The target was the DUF3710 domain-containing protein of Mycetocola reblochoni, and the sequence used may represent a single domain of it. Its binding site, made up mostly of loops with parts of neighbouring strands and helices, was occupied by a helical minibinder of 67 residues. All structures described here, and every gain, loss or lack of change, were estimated by computation rather than measured.

Target sequence: MDADDVTDALAPKSDQLTFAHVESGPMEVTLARVEQAKISVSETQLIIHFMEFPGQPLKPGKIISRVIAKVWGKQAREWIGRRMRLYGDPSIKYGGKAVGGVRLSHMSGLEAPRIVEVSAGAGTRARVPLEPLDDPTQPHLSAFAAAASLPELQEAWQAAAAAGVTGNPTVIAAKDKRKDELQEVAEG

Starting binder sequence: SVKEVAKKIIEELKRRGIKDFSPSGIVYKLWQIFAKGLSFEEMLKLSDELEKIKKELEKVKKELQKQ

Predicted starting complex, target first:
Amino acid sequence: MDADDVTDALAPKSDQLTFAHVESGPMEVTLARVEQAKISVSETQLIIHFMEFPGQPLKPGKIISRVIAKVWGKQAREWIGRRMRLYGDPSIKYGGKAVGGVRLSHMSGLEAPRIVEVSAGAGTRARVPLEPLDDPTQPHLSAFAAAASLPELQEAWQAAAAAGVTGNPTVIAAKDKRKDELQEVAEG
Amino acid sequence: SVKEVAKKIIEELKRRGIKDFSPSGIVYKLWQIFAKGLSFEEMLKLSDELEKIKKELEKVKKELQKQ
């Protein structure tokens, strides 16, 4: 191997999700873990791990990162267990070459199709159309929100436990939020 | 089991000399089959097992490409 040859350093890293992984068709993924890595003093890169693509996280650009935060909120712990659908766009260029990229088409937690508009830099906006995606946690989140009493919430929680979703941080957060709301009413 | 199915897939890839497969694509299909009905914790465990299988598939692909 020629030590001065940087070809391997120019290739997409095999340790992240790239266009090559989605070029044969769209893939639905479930978020397992979200990390943040500092690139510089003022810049942080999201690293999103999926259950379906272990060891190959998505490192989204600013547009995708902003879309996720706008739809699911700014608390990444509340993204865990949620789902999205990714597809490949072969027209995306890096360094003037059409190497392709990963795009986002569907997110769980939407009730209807939505066009999400986010800053794209230099005073421009990106418009990202999104479709809803089914999510096995959604019926339980809805049941928590609809619970009118602590006993009803406990029943909804037991149903979530029977369905095996109570280890999901998003489910735990929703139950706790409703519990706090119901305790405020009962005390008032 | 997912391990047993993966083992059979690897044996068939070697037997037929198939070099142009996608390890991540195979893992995604295995996920679709085996993740149905699993709890959140069971899904995390499956994901860890699939990572090991993906690494083995990558090794097999490299070995077949040397031939």

The site centred on the target segment from Met51 to Gln56, with Met27 and Glu28 nearby and a patch formed by Ile80, Gly164 and Gly167 to Pro169. The binder met this surface with its second and third helices and the loop between them. Each variant was made from, and compared with, the best design at that point, termed the parent.

The first mutation changed binder phenylalanine 40 to valine. Phe40, in the third helix, had packed against target Met51, Ile80, Gly167, Asn168 and Pro169, and its backbone had hydrogen-bonded to that of Gly164. The variant ranked far lower and could not be placed reliably on the target. Valine was probably too small to span the surface covered by the ring.

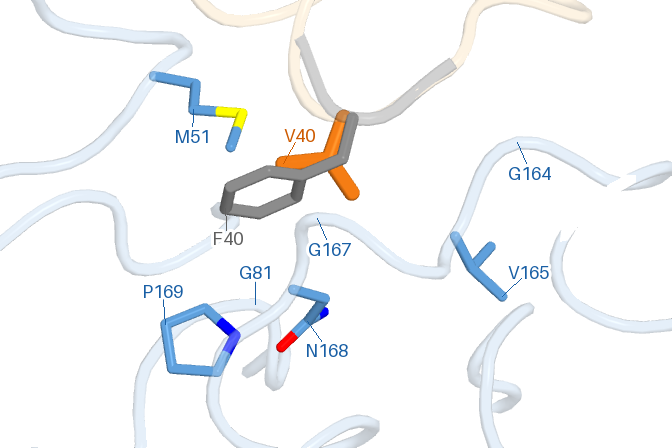
Phenylalanine 40 to valine, overlaid on the parent's pose near target Met51 and Pro169, with the old side chain gray, the new one orange and target residues blue. Only one of the repeated predictions is pictured each time, with dashes for its possible hydrogen bonds; the text goes by what most predictions agree on, which may be fewer bonds.

Further along that helix, binder glutamate 51, which rested against target Pro54, was changed to leucine. This variant was predicted to bind more tightly and became the parent. Leucine kept the same contact, and its nonpolar side chain may have suited the proline ring better than a charged one.

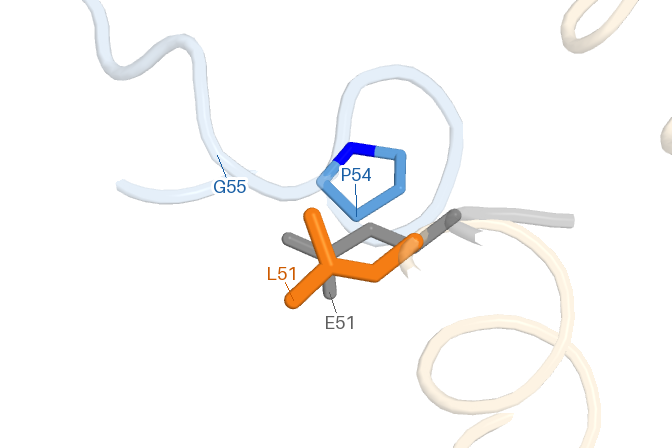
Glutamate 51 to leucine, with target Pro54 and Gly55.

Binder leucine 51 to serine then put a small polar residue in place of the one lying on target Pro54. The result was inferior by the score. Serine still touched the proline, though its hydroxyl may have been a poorer partner for the ring.

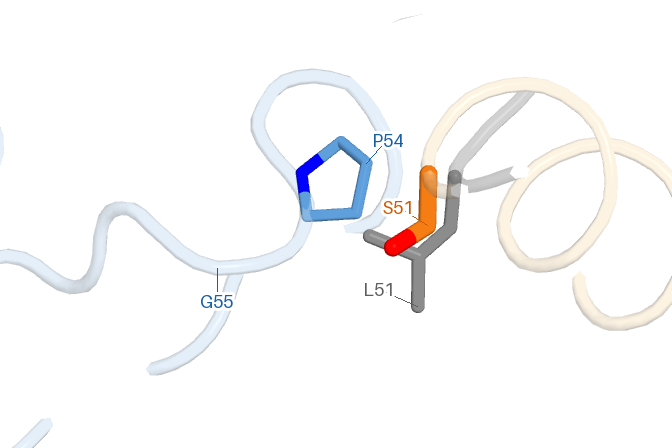
Leucine 51 to serine, beside target Pro54 and Gly55.

Binder leucine 51 to glycine removed the side chain facing target Pro54 altogether. The ranking was essentially unchanged, and leucine was retained. Glycine only grazed the proline, so the amount of contact could not explain the preferences at this position.

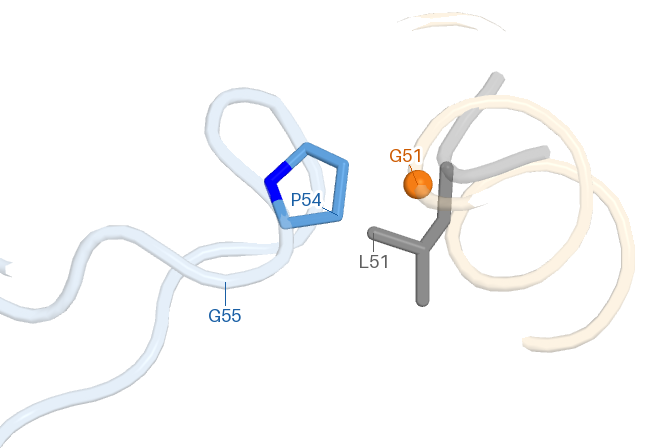
Leucine 51 to glycine, with target Pro54 and Gly55.

Binder phenylalanine 40, whose ring lay between target Met51 and the patch around Pro169, was next changed to threonine. Predicted binding was much weaker, and no dependable binding mode emerged. Like valine, threonine is short and branched, which suggested that the position needed a larger nonpolar group.

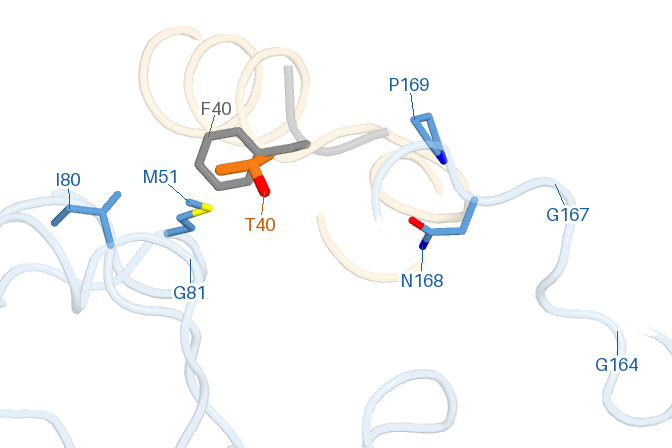
Phenylalanine 40 to threonine, among target Met51, Ile80 and Gly167 to Pro169.

Binder leucine 51 to isoleucine exchanged the residue on target Pro54 for its isomer. This variant ranked far below the parent, with its position on the target left uncertain. Because even glycine had been tolerated, lost packing was an unlikely cause. Branching next to the backbone may instead have crowded the helix or the target loop.

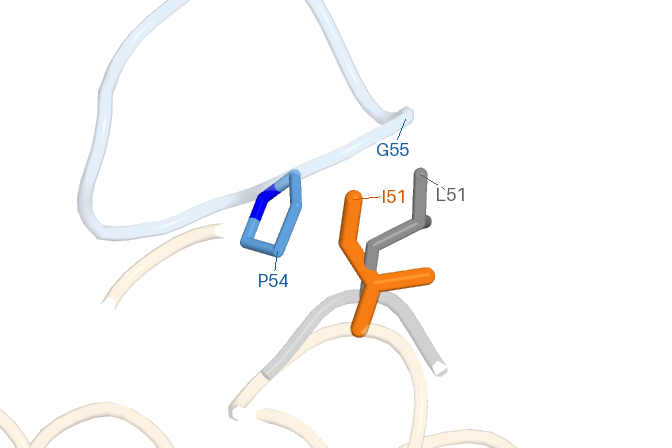
Leucine 51 to isoleucine, near target Pro54 and Gly55.

In the second helix, binder tyrosine 28 was changed to alanine. The tyrosine had packed against target Met27, Glu52 and Phe53 and hydrogen-bonded to the backbone of Glu28. The variant was predicted to bind far worse and gave no trustworthy model of the complex. A methyl group presumably replaced neither the ring's packing nor the hydroxyl's bond.

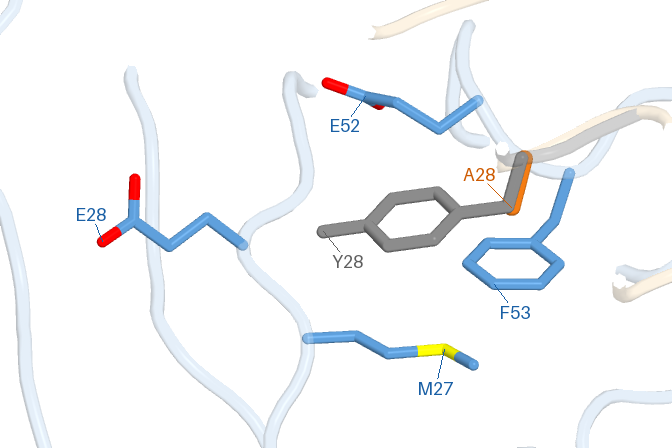
Tyrosine 28 to alanine, overlaid on the parent's pose with target Met27, Glu28, Glu52 and Phe53.

Binder serine 47 to proline altered a third-helix residue that touched target Met51 and hydrogen-bonded to its backbone. By the score it was greatly inferior, and its placement was unresolved. Proline cannot donate a hydrogen bond and probably also distorted the helix.

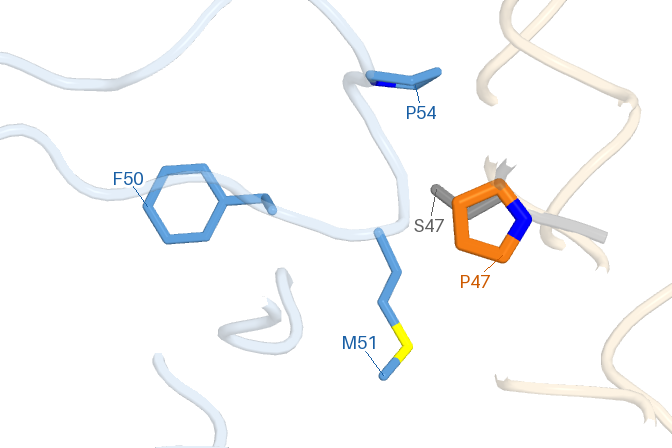
Serine 47 to proline, overlaid on the parent's pose near target Phe50, Met51 and Pro54.

Binder lysine 54, which in the parent hydrogen-bonded to the backbone of target Pro54, was changed to arginine. The variant ranked higher and was carried forward. Arginine preserved that bond and also packed against target Gln56. Its longer reach and flat guanidinium group may have let it engage both residues more steadily.

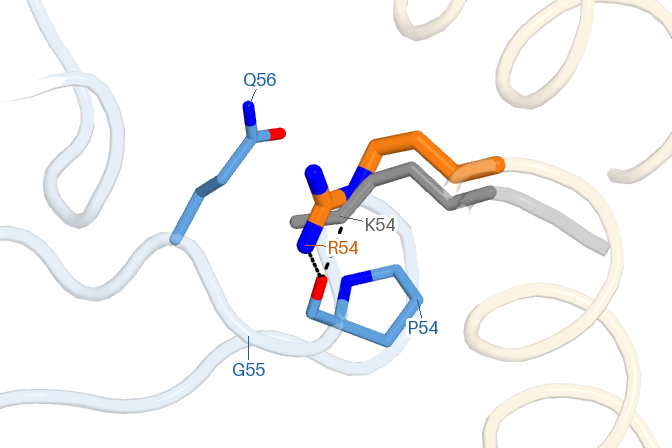
Lysine 54 to arginine, with target Pro54, Gly55 and Gln56.

Binder serine 47 to aspartate introduced a charge where the hydroxyl had bonded to the backbone of target Met51. Binding was predicted to be far weaker, and the binder found no well-defined position. A carboxylate cannot donate to a backbone carbonyl and is costly to bury. As with proline, the loss of a small, neutral donor was a plausible cause.

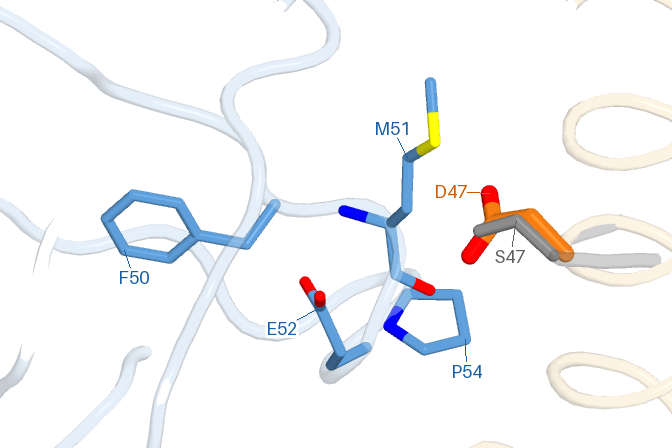
Serine 47 to aspartate, overlaid on the parent's pose near target Met51 and Glu52.

Binder glycine 25, a second-helix residue with no persistent target contact, was changed to histidine. This variant was superior by the score and became the parent. The histidine packed against target His21 and hydrogen-bonded to its backbone, while binder Phe40 gained contact with target Gly81. The gain probably came from extending the interface, although replacing glycine may also have steadied the helix.

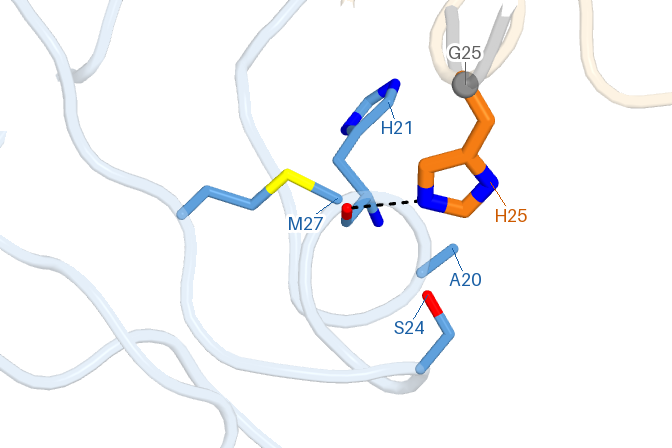
Glycine 25 to histidine, with target Ala20, His21, Ser24 and Met27.

Binder aspartate 48 to glutamate lengthened a third-helix side chain that did not regularly touch the target. Predicted binding stayed about the same, and the mutation was not kept. Glutamate also remained clear of the target, as might be expected of a conservative change outside the interface.

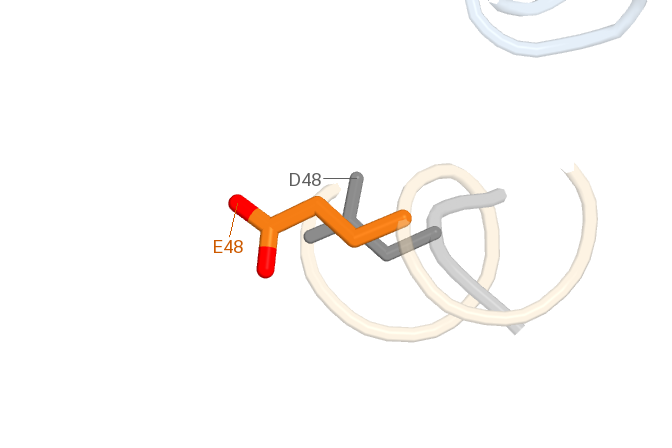
Aspartate 48 to glutamate, with no target residue close enough to be drawn.

In the first helix, binder isoleucine 10, likewise without a lasting target contact, was changed to lysine. The variant ranked much lower and yielded no credible arrangement of the two chains. Interface contacts did not explain this. Ile10 may have helped hold the binder's helices together, a role poorly suited to a charged residue.

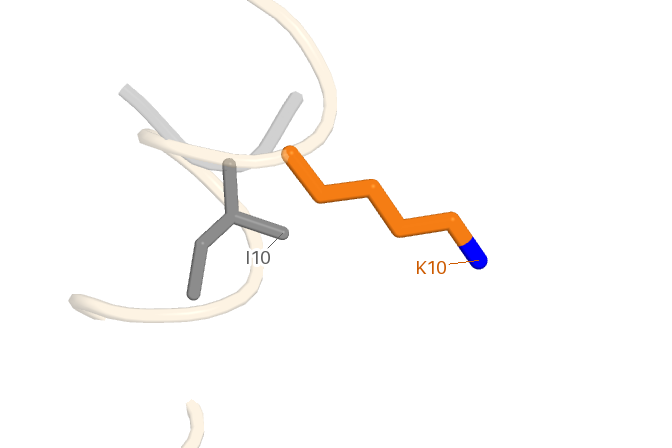
Isoleucine 10 to lysine, overlaid on the parent's pose, with no target residue near enough to be drawn.

Binder valine 5 to threonine affected another first-helix residue that lay away from the target. It ranked level with the parent and was not adopted. Threonine made no consistent target contact either, and its similar shape was apparently tolerated. Binder Phe40 lost its contact with target Gly81, suggesting that this contact contributed little.

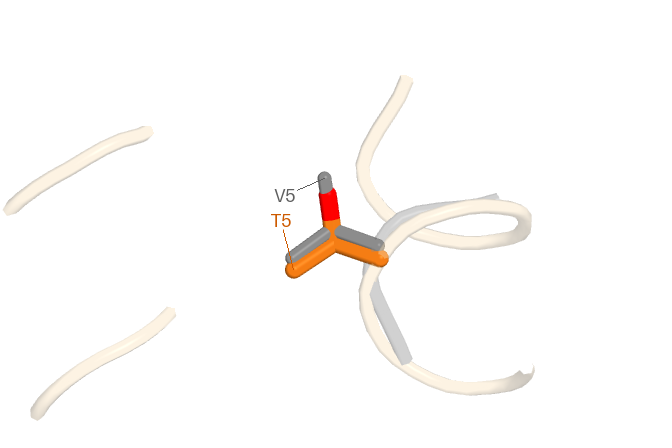
Valine 5 to threonine, with no target residue within drawing range.

Binder arginine 54, bonded to the backbone of target Pro54 and packed against Gln56, was then changed to threonine. The variant was predicted to bind worse. Threonine only brushed Gln56, and hydrogen bonds were also lost from binder Ser24 to target Gln56 and from binder Trp31 to target Glu52. It was probably too short to reach the backbone as lysine and arginine had, which may have loosened the wider interface.

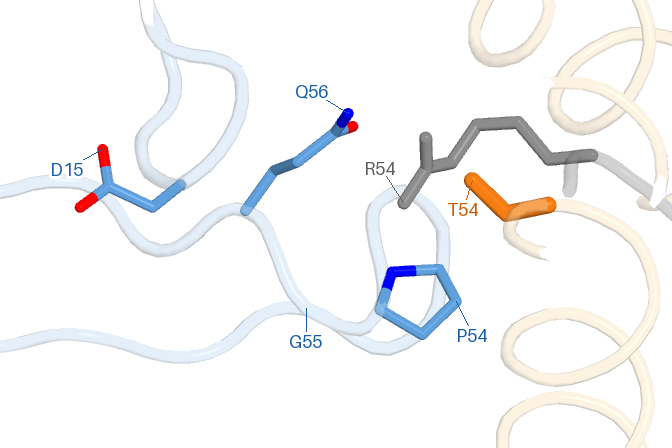
Arginine 54 to threonine, with target Asp15, Pro54, Gly55 and Gln56.

Binder tyrosine 28 to valine substituted a compact hydrophobic group for the side chain contacting target Met27, Glu28, Glu52 and Phe53. The variant proved far inferior by the score, and its binding mode could not be established. Nonpolar character alone appeared insufficient without the tyrosine's reach and hydroxyl.

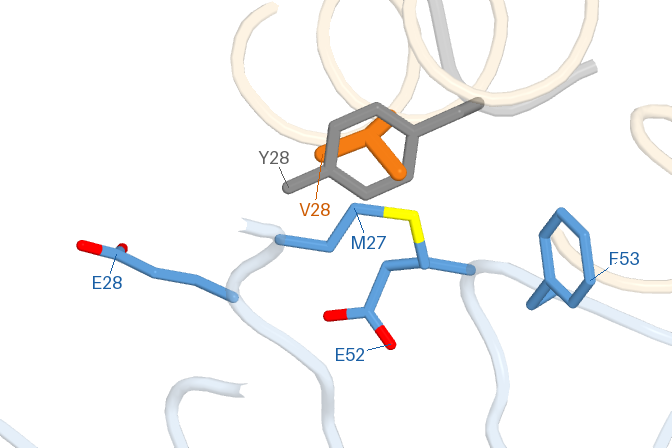
Tyrosine 28 to valine, with target Met27, Glu28, Glu52 and Phe53.

Binder tyrosine 28 to glycine removed both the ring lying on target Met27, Glu52 and Phe53 and the hydroxyl bonded to Glu28. This variant was predicted to bind much more weakly. Glycine made no sustained target contact, binder Ser24 left target Phe53, and binder Trp31 lost its hydrogen bond to target Glu52. Binder Val27 now touched target Pro54, and binder Arg54 packed against target Gly55 and bonded to its backbone. The binder seemed to have shifted without making up for the missing tyrosine.

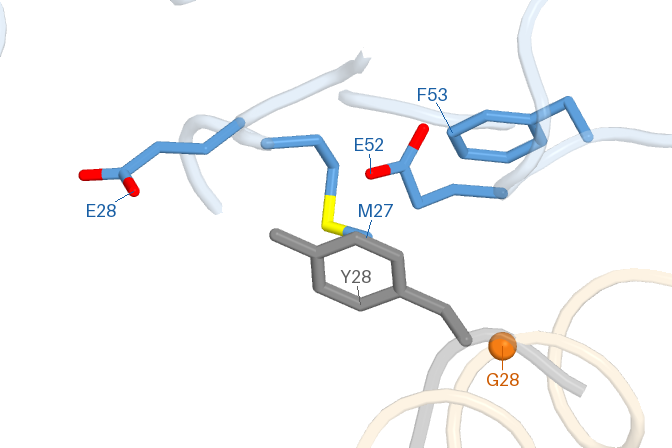
Tyrosine 28 to glycine, with target Met27, Glu28, Glu52 and Phe53.

The best design overall combined glutamate 51 to leucine, lysine 54 to arginine and glycine 25 to histidine. It ranked far higher than the starting binder, and its interface was predicted with confidence.

Final binder sequence: SVKEVAKKIIEELKRRGIKDFSPSHIVYKLWQIFAKGLSFEEMLKLSDELLKIRKELEKVKKELQKQ

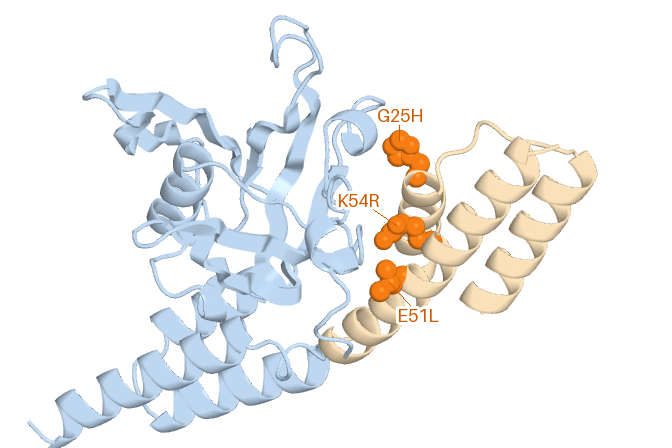
The final complex, with the target pale blue, the binder pale orange and side chains that differ from the start as orange spheres.

Taken together, the predictions favored a binder with large aromatic residues at two positions: Tyr28, against target Met27, Glu52 and Phe53 and bonded to the Glu28 backbone, and Phe40, between target Met51 and Pro169. They also favored a small, neutral hydrogen-bond donor at binder position 47, facing the backbone of target Met51. Binder Trp31, Met43 and Leu44 surrounded that methionine, and binder Ser24 bonded to target Gln56, but these positions were not varied.

At the edges of the site, the predictions favored histidine at binder position 25 to reach target His21, and a long donor, preferably arginine, at position 54 to reach the backbone of target Pro54. Leucine suited binder position 51, although glycine ranked about as well. They disfavored small residues at binder positions 28 and 40, proline or aspartate at 47, isoleucine and, less strongly, serine or glutamate at 51, threonine at 54, and lysine in place of Ile10, even though that residue lay outside the interface.